The target was a GIY-YIG domain-containing protein from an unclassified Chloroflexota bacterium.

Target sequence: MTFYIYILLCADETYYTGLTSDLTRRLREHTSGKDHRAFTYSRRPVKLVWFEEIGDKETARLREKQVKNMRREKKEALAQNGKDSLEDALKSLDKGQRFKESRGNSG

Starting nanobody, numbered sequentially: DVQLQASGGGSVQAGGSLRLSCVASQNISSFDIMGWYRQVPGSQRERVALIIDGSTKYAGSVEGRFTISRDNAKNSIYLQMNNLKPEDSAVYYCRATRYRGYWGQGTQVTVSS

Structure prediction before any mutation:
Amino acid sequence: MTFYIYILLCADETYYTGLTSDLTRRLREHTSGKDHRAFTYSRRPVKLVWFEEIGDKETARLREKQVKNMRREKKEALAQNGKDSLEDALKSLDKGQRFKESRGNSG
Amino acid sequence: DVQLQASGGGSVQAGGSLRLSCVASQNISSFDIMGWYRQVPGSQRERVALIIDGSTKYAGSVEGRFTISRDNAKNSIYLQMNNLKPEDSAVYYCRATRYRGYWGQGTQVTVSS
């Protein structure tokens, strides 16, 4: 089962770290304002600035904790280092979700 | 797209050693998480060893026996497996992550008692 750790930059310039099994759906929830309980609800608009695809739940929980505990300067570095390729990676994820299920067993 | 090529599997007797290699088609210094998983038929892939954010993590069942390493110049990661046990028999897969996760093809490890 695949998991995603992600960072959003909020309108008030705070960083939000999340964990989800469906990044595309979760980003839509943050952006649309349908999740009134989300930290990001009152801080919209938000921008995805970084993510990682994780191959197992235990590692995802560990990584979420690590990323949440990063100092602001480190999160800024993550956002800046991936800036040029982030959009392409996200698009490939969205298109590849159903295709990956048929392909992903043997590389 | 990143291609990962895993190799080094084979058959050994219990107590033996094997070294797995995984060569990437892109510079591995750009990956945030790299490592090895294994799978026996009918089970989910389980984490064996990872390099995350400059540190290593191991499954409890292999700690002290397996060592993960990377060689940026050769664009490779390795899994040194010592004191192998029959329960280590599995297909081993390498994985690397920069945003998306990429899997190598499996390499079979078979340990005879």
């Amino acid at each position: 089962m695949t998991f995603y750790i992600y960072i959003l930059l909020c309108a008030d310039e705070t960083y939000y770290t999340g964990l989800t099994s469906d990044l595309t759906r979760r980003l839509r929830e943050h952006t649309s304002g349908k999740d009134h309980r989300a930290f990001t609800y009152s801080r919209r608009p938000v921008k995805l600035v970084w993510f990682e695809e994780i191959g197992d739940k235990e590692t995802a929980r560990l990584r979420e904790k690590q990323v949440k505990n990063m100092r602001r300067e480190k999160k800024e570095a993550l956002a800046q280092n991936g800036k040029d390729s982030l959009e392409d990676a996200l698009k490939s994820l969205d298109k590849g979700q159903r295709f990956k299920e048929s392909r992903g067993n043997s590389g | 797209d990143v291609q990962l090529q895993a190799s080094g599997g084979g058959s050994v007797q219990a107590g033996g050693s094997l070294r797995l290699s995984c060569v990437a088609s892109q510079n591995i210094s750009s990956f945030d998480i790299m490592g090895w998983y294994r799978q026996v038929p009918g089970s989910q892939r389980e984490r064996v060893a990872l390099i995350i954010d400059g540190s290593t993590k191991y499954a409890g069942s292999v700690e002290g026996r397996f060592t993960i390493s990377r060689d940026n110049a050769k664009n490779s990661i390795y899994l040194q497996m010592n004191n192998l046990k029959p329960e280590d028999s599995a297909v081993y897969y390498c994985r690397a992550t920069r945003y998306r996760g990429y899997w190598g093809q499996g390499t079979q490890v078979t340990v005879s008692s």

Nothing was measured in the lab: every structure and every verdict on a mutation was a computed prediction.

Step 1 was G101N, at a CDR3 glycine that only grazed target E53. The modelled interaction got weaker, and the starting design remained the current lead. No reliable pose emerged, but the loop may have needed glycine's small size or flexibility.

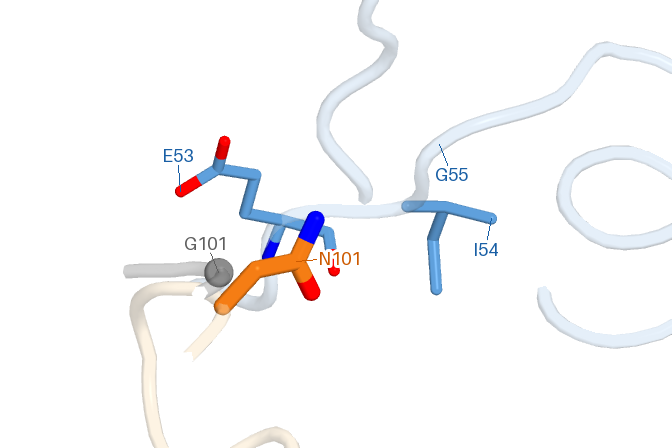
G101N near target E53, I54 and G55, with the old side chain gray, the new one orange and target residues blue. Only one of the repeated predictions is pictured each time, with dashes for its possible hydrogen bonds; the text counts only contacts that most of the models share.

Step 2 tried T97D/Y99H/G101P in CDR3. T97 had packed on target E52 and E53 and hydrogen-bonded to the latter's backbone. Y99 had rested on target W50, F51, G82, S85, L86 and A89, bonding to the backbones of E53 and G82, while G101 made only its glancing contact. The calculation strongly disfavored the trio and could not place it confidently. An aspartate beside two glutamates, a polar ring on a largely hydrophobic patch and a rigid proline were all plausible causes.

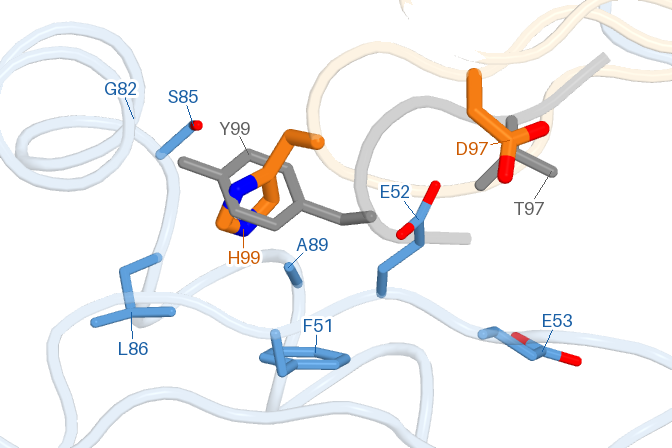
Y99H and T97D with target F51, E52, E53, G82, S85, L86 and A89.

Step 3, Y99F, removed the hydroxyl from the tyrosine on that patch. The modelled interface improved, making this the current lead. F99 kept the packing and the backbone pairing with target E53 but lost the bond to G82, and binder D53 gained a salt bridge to target R63. The patch apparently valued nonpolar surface over that hydrogen bond.

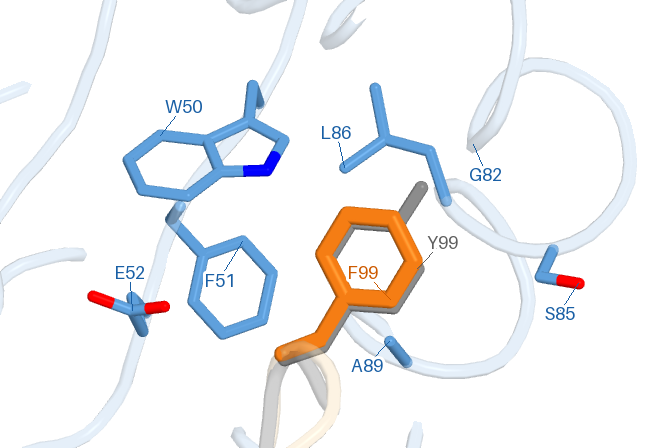
Y99F against target W50, F51, E52, G82, S85, L86 and A89.

Step 4 was D32Y/D53H. In CDR1, D32 had sat close to the like-charged target E52; in CDR2, D53 had held the salt bridge to target R63. The pair was expected to hurt badly and was dropped. With no trustworthy pose, either a lost charge pair or a bulky tyrosine could have been responsible.

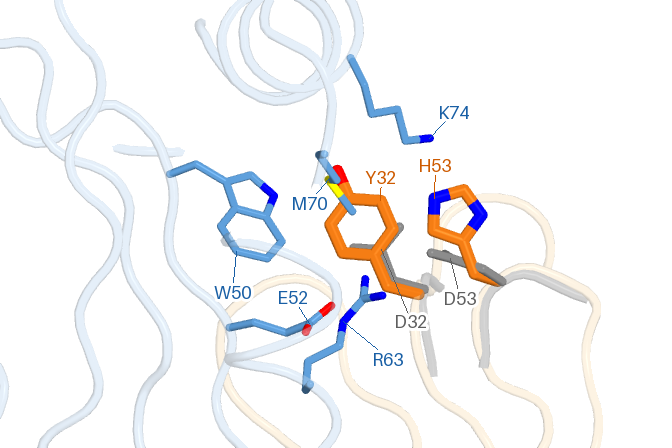
D32Y/D53H superposed on the lead's pose, with target W50, E52, R63, M70 and K74.

Step 5, D53L/R98S/R100S, replaced the same aspartate and two CDR3 arginines. Binder R98 had only brushed target N81, G82 and S85, whereas R100 had packed on F51 and L93, formed a salt bridge with E53 and hydrogen-bonded to S92. The variant underperformed heavily in silico and was set aside. Its pose was uncertain, but giving up two salt bridges and the long side chain at 100 may have cost too much.

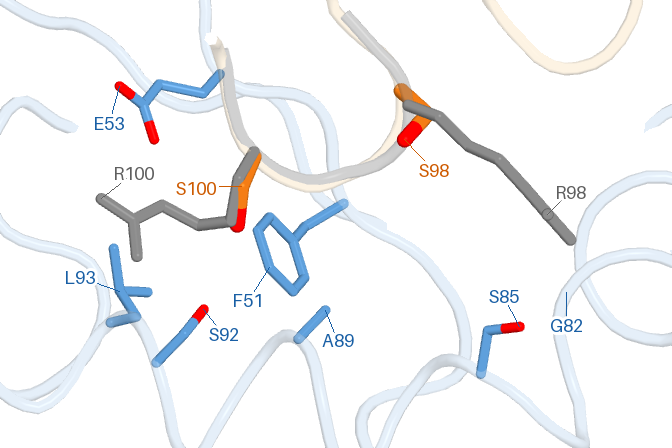
R100S and R98S superposed on the lead's pose, with target F51, E53, G82, S85, A89, S92 and L93.

Step 6 changed that well-connected arginine alone, as R100M. The predicted interaction was essentially unchanged, so the lead stayed. Methionine still packed on target F51 and L93 without the polar bonds, and framework R47 lost a hydrogen bond to target T59. This suggested that long, nonpolar reach mattered more at 100 than charge.

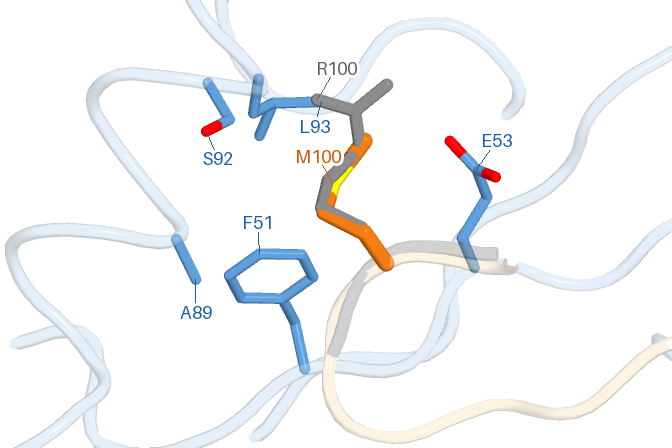
R100M with target F51, E53, A89, S92 and L93.

Step 7 was F99I/G101S. F99 had covered the hydrophobic patch, and in this lead G101 had made a backbone hydrogen bond to target E53. The modelled interface deteriorated sharply, and neither mutation was kept. No dependable pose resulted; branching close to the backbone at 99 or a side chain at 101 might have distorted the loop.

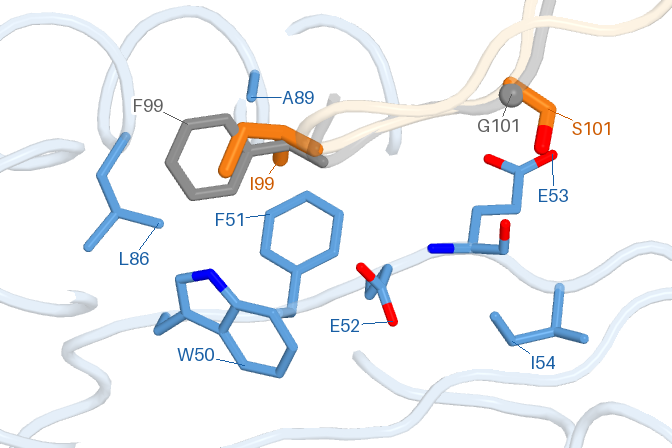
F99I/G101S superposed on the lead's pose, with target W50, F51, E52, E53, I54, L86 and A89.

Step 8, D53E/R98K, preserved both charges. Binder D53 had paired with target R63, and binder R98 had lain at the fringe of the interface. The modelled interaction got stronger, and the variant became the current lead. The new glutamate packed on target R63 and formed salt bridges with both R63 and K74, while K98 made no lasting contact. The longer acid's reach was the likelier explanation, although it was not tested alone.

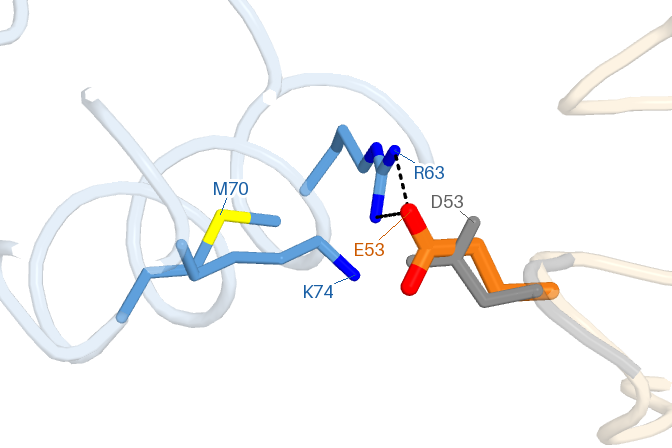
D53E with target R63, M70 and K74.

Step 9 tried R100N/G101R. R100 had contacted target F51, E53, S92 and L93, and G101 had bonded to E53 through its backbone. This was strongly disfavored by the calculation and was discarded. No confident pose was found, but asparagine may have been too short for the packing, or arginine too large for the glycine's place.

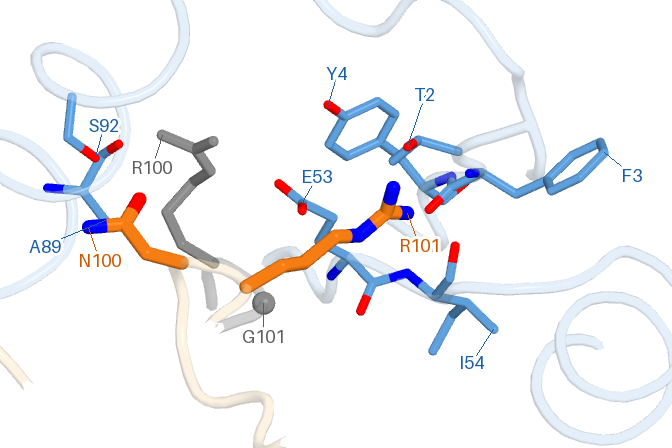
R100N/G101R superposed on the lead's pose, with target T2, F3, Y4, E53, I54, A89 and S92.

Step 10, F99M/R100Y, altered the neighbors that had covered the target's surface from W50 and F51 across to L93. It underperformed the current lead in silico and was not retained. M99 kept the backbone pairing but missed target W50 and A89. Y100 packed on target F51, E53 and R98 but lost S92, L93 and the salt bridge. Binder R95 also lost its salt bridge to target E53, and I33 its packing on E52, so the damage probably extended beyond the mutated pair.

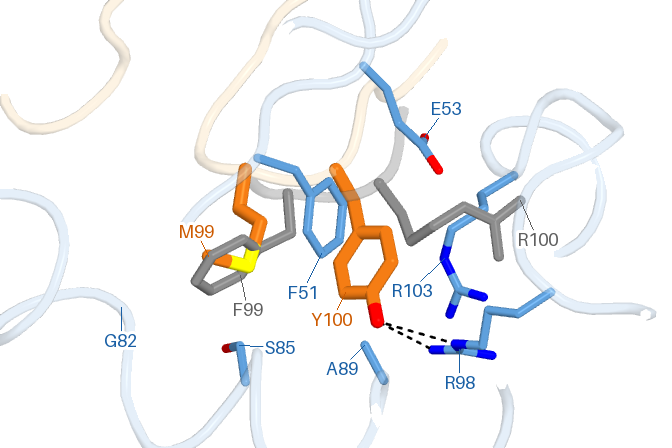
F99M/R100Y with target F51, E53, G82, S85, A89, R98 and R103.

Step 11 was D32N/K98R/F99L. D32 had still faced target E52, K98 had lacked a steady partner, and F99 had filled the hydrophobic patch. The combination was expected to help and took over as the current lead. N32 hydrogen-bonded to target E52, the restored R98 skimmed F51 and E52, and L99 kept the backbone pairing and packed on F51, S85, L86 and A89. Binder I33 also gained target R63, and R100 gained A89. Turning repulsion into a hydrogen bond was a plausible benefit, but the mutations shared the credit.

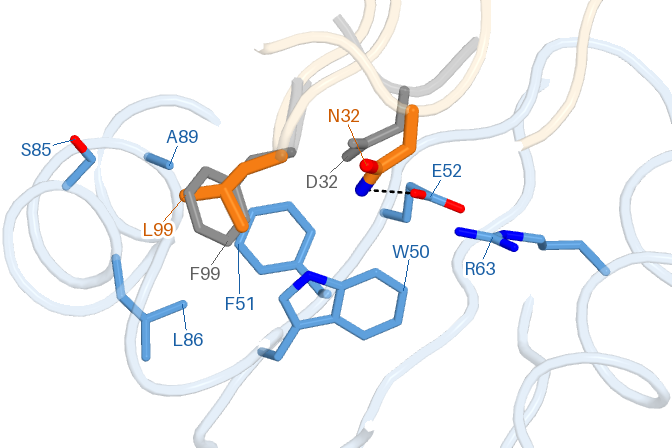
F99L and D32N with target W50, F51, E52, R63, S85, L86 and A89.

Step 12 made the single mutation R98K, where the arginine had lightly touched target F51 and E52. The calculation was indifferent, and R98 stayed. Lysine grazed the same residues plus N81, consistent with a peripheral position that accepted either base.

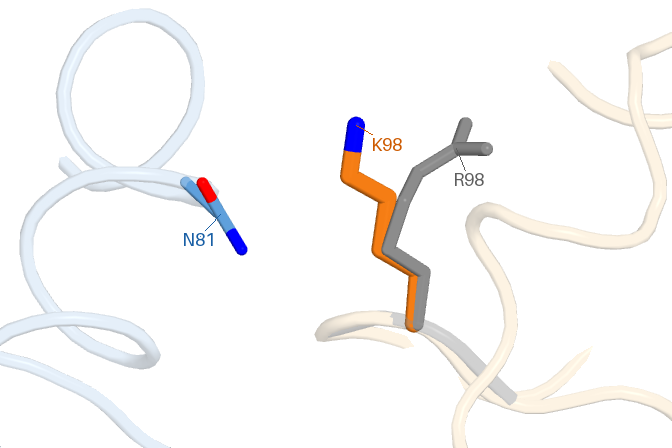
R98K beside target N81.

Step 13 was E53R/T97S. Binder E53 had bridged target R63 and K74, and T97 had packed on target E52 and E53. Predicted binding became much weaker, leaving the lead in place. R53 lost both salt bridges and pressed a positive charge against target R63, while S97 kept its hydrogen bond to the target backbone but lost the packing. Charge repulsion probably contributed, though it could not be separated from the missing methyl group.

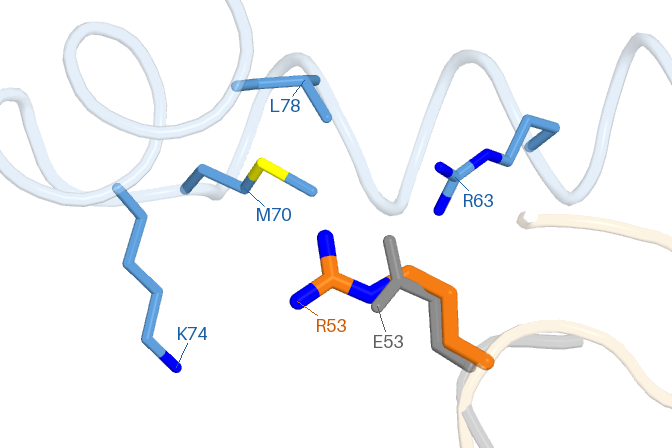
E53R with target R63, M70, K74 and L78.

Step 14, I52L, changed a CDR2 residue that had packed on target R63. The modelled interface deteriorated, so isoleucine was kept. Leucine left R63 and only skimmed target T59 and Q66. Since the two are the same size, shape seemed to decide the fit.

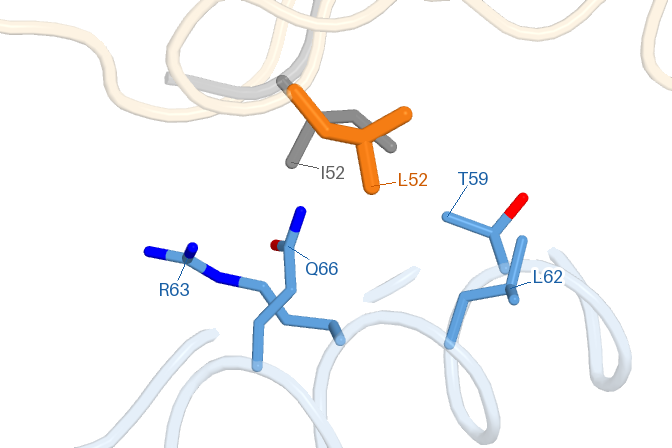
I52L with target T59, L62, R63 and Q66.

Step 15 tried N32H/L99I. N32 had hydrogen-bonded to target E52, and L99 had sat on the hydrophobic patch. The pair was expected to hurt considerably and was not carried forward. H32 traded the hydrogen bond for packing on target W50. I99 kept leucine's contacts and added W50, so its own contacts did not explain the drop. Despite some new packing elsewhere, binder I52 and E53 stopped packing on target R63, and R95 lost its salt bridge, hinting at an unfavorable shift of the whole nanobody.

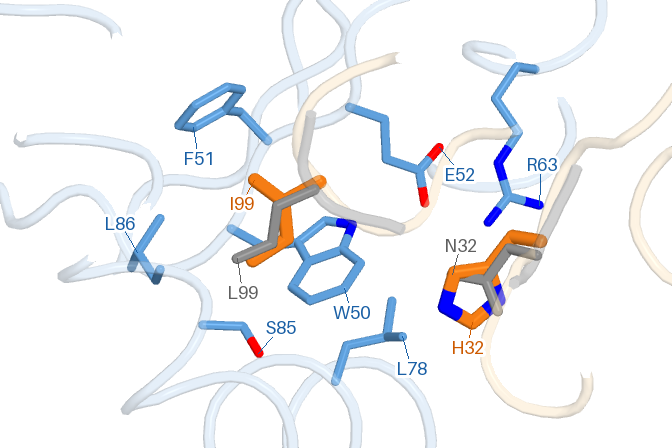
L99I/N32H with target W50, F51, E52, R63, L78, S85 and L86.

Step 16 was I52V/G101S, where I52 had leaned on target R63 and G101 had scarcely reached target E53. The variant fell far behind in silico, and the lead was unchanged. V52 only brushed target R63 and Q66, and I33 lost R63 too. S101 packed on and hydrogen-bonded to target E53, but T97 and R100 lost their bonds to that residue. Despite new contacts from binder R47 and R95, the serine may have displaced better interactions while valine loosened the packing.

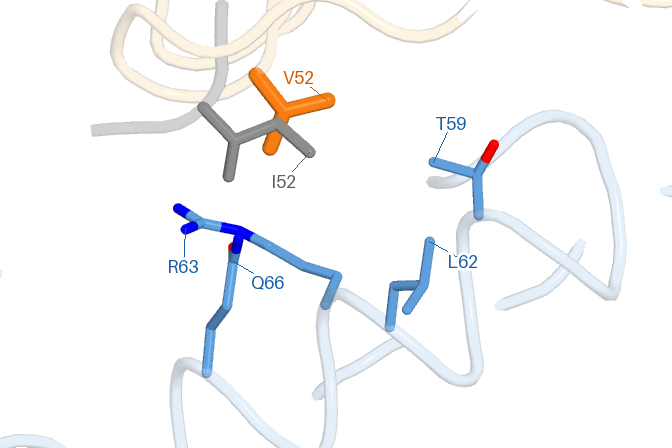
I52V with target T59, L62, R63 and Q66.

The best design came from step 11 and carried D32N/D53E/Y99L relative to the start. It far outperformed the starting nanobody in silico, with a confidently predicted interface.

Final sequence: DVQLQASGGGSVQAGGSLRLSCVASQNISSFNIMGWYRQVPGSQRERVALIIEGSTKYAGSVEGRFTISRDNAKNSIYLQMNNLKPEDSAVYYCRATRLRGYWGQGTQVTVSS

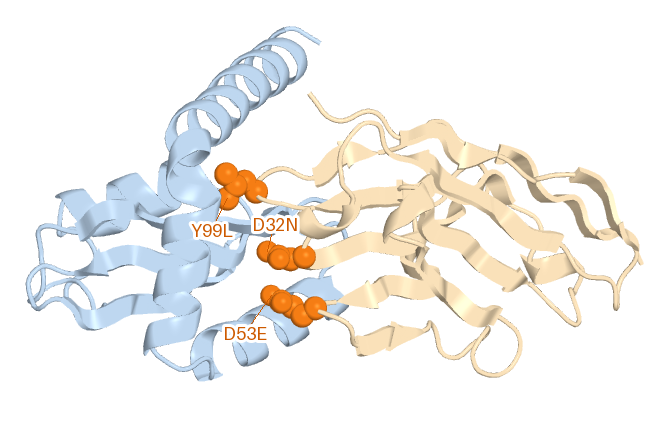
The final complex, with the target pale blue, the binder pale orange and side chains that differ from the start as orange spheres.

The predictions favored a binder whose CDR3 gripped the target strand around E53, through the backbone at 99, a threonine at 97 and a salt bridge from R95. Position 99 suited leucine or phenylalanine against target F51, S85, L86 and A89. Position 100 suited a long arginine or methionine reaching F51 and L93, while 98 accepted arginine or lysine. The best design faced target E52 with a neutral hydrogen-bonding residue at 32, and met target R63 and K74 with a glutamate at 53, alongside isoleucine at 52 packed on R63. Binder Y37, R47, L50 and K57, never varied, contacted target D56, E58, T59 and L62, respectively.

The clearest mutations to avoid were I52L and G101N, each disfavored alone, and every other variant that replaced G101 also fared badly. The calculations further argued against a non-acidic residue at 53, a short polar one at 100 and isoleucine at 99, although these were seen only in combination with other mutations.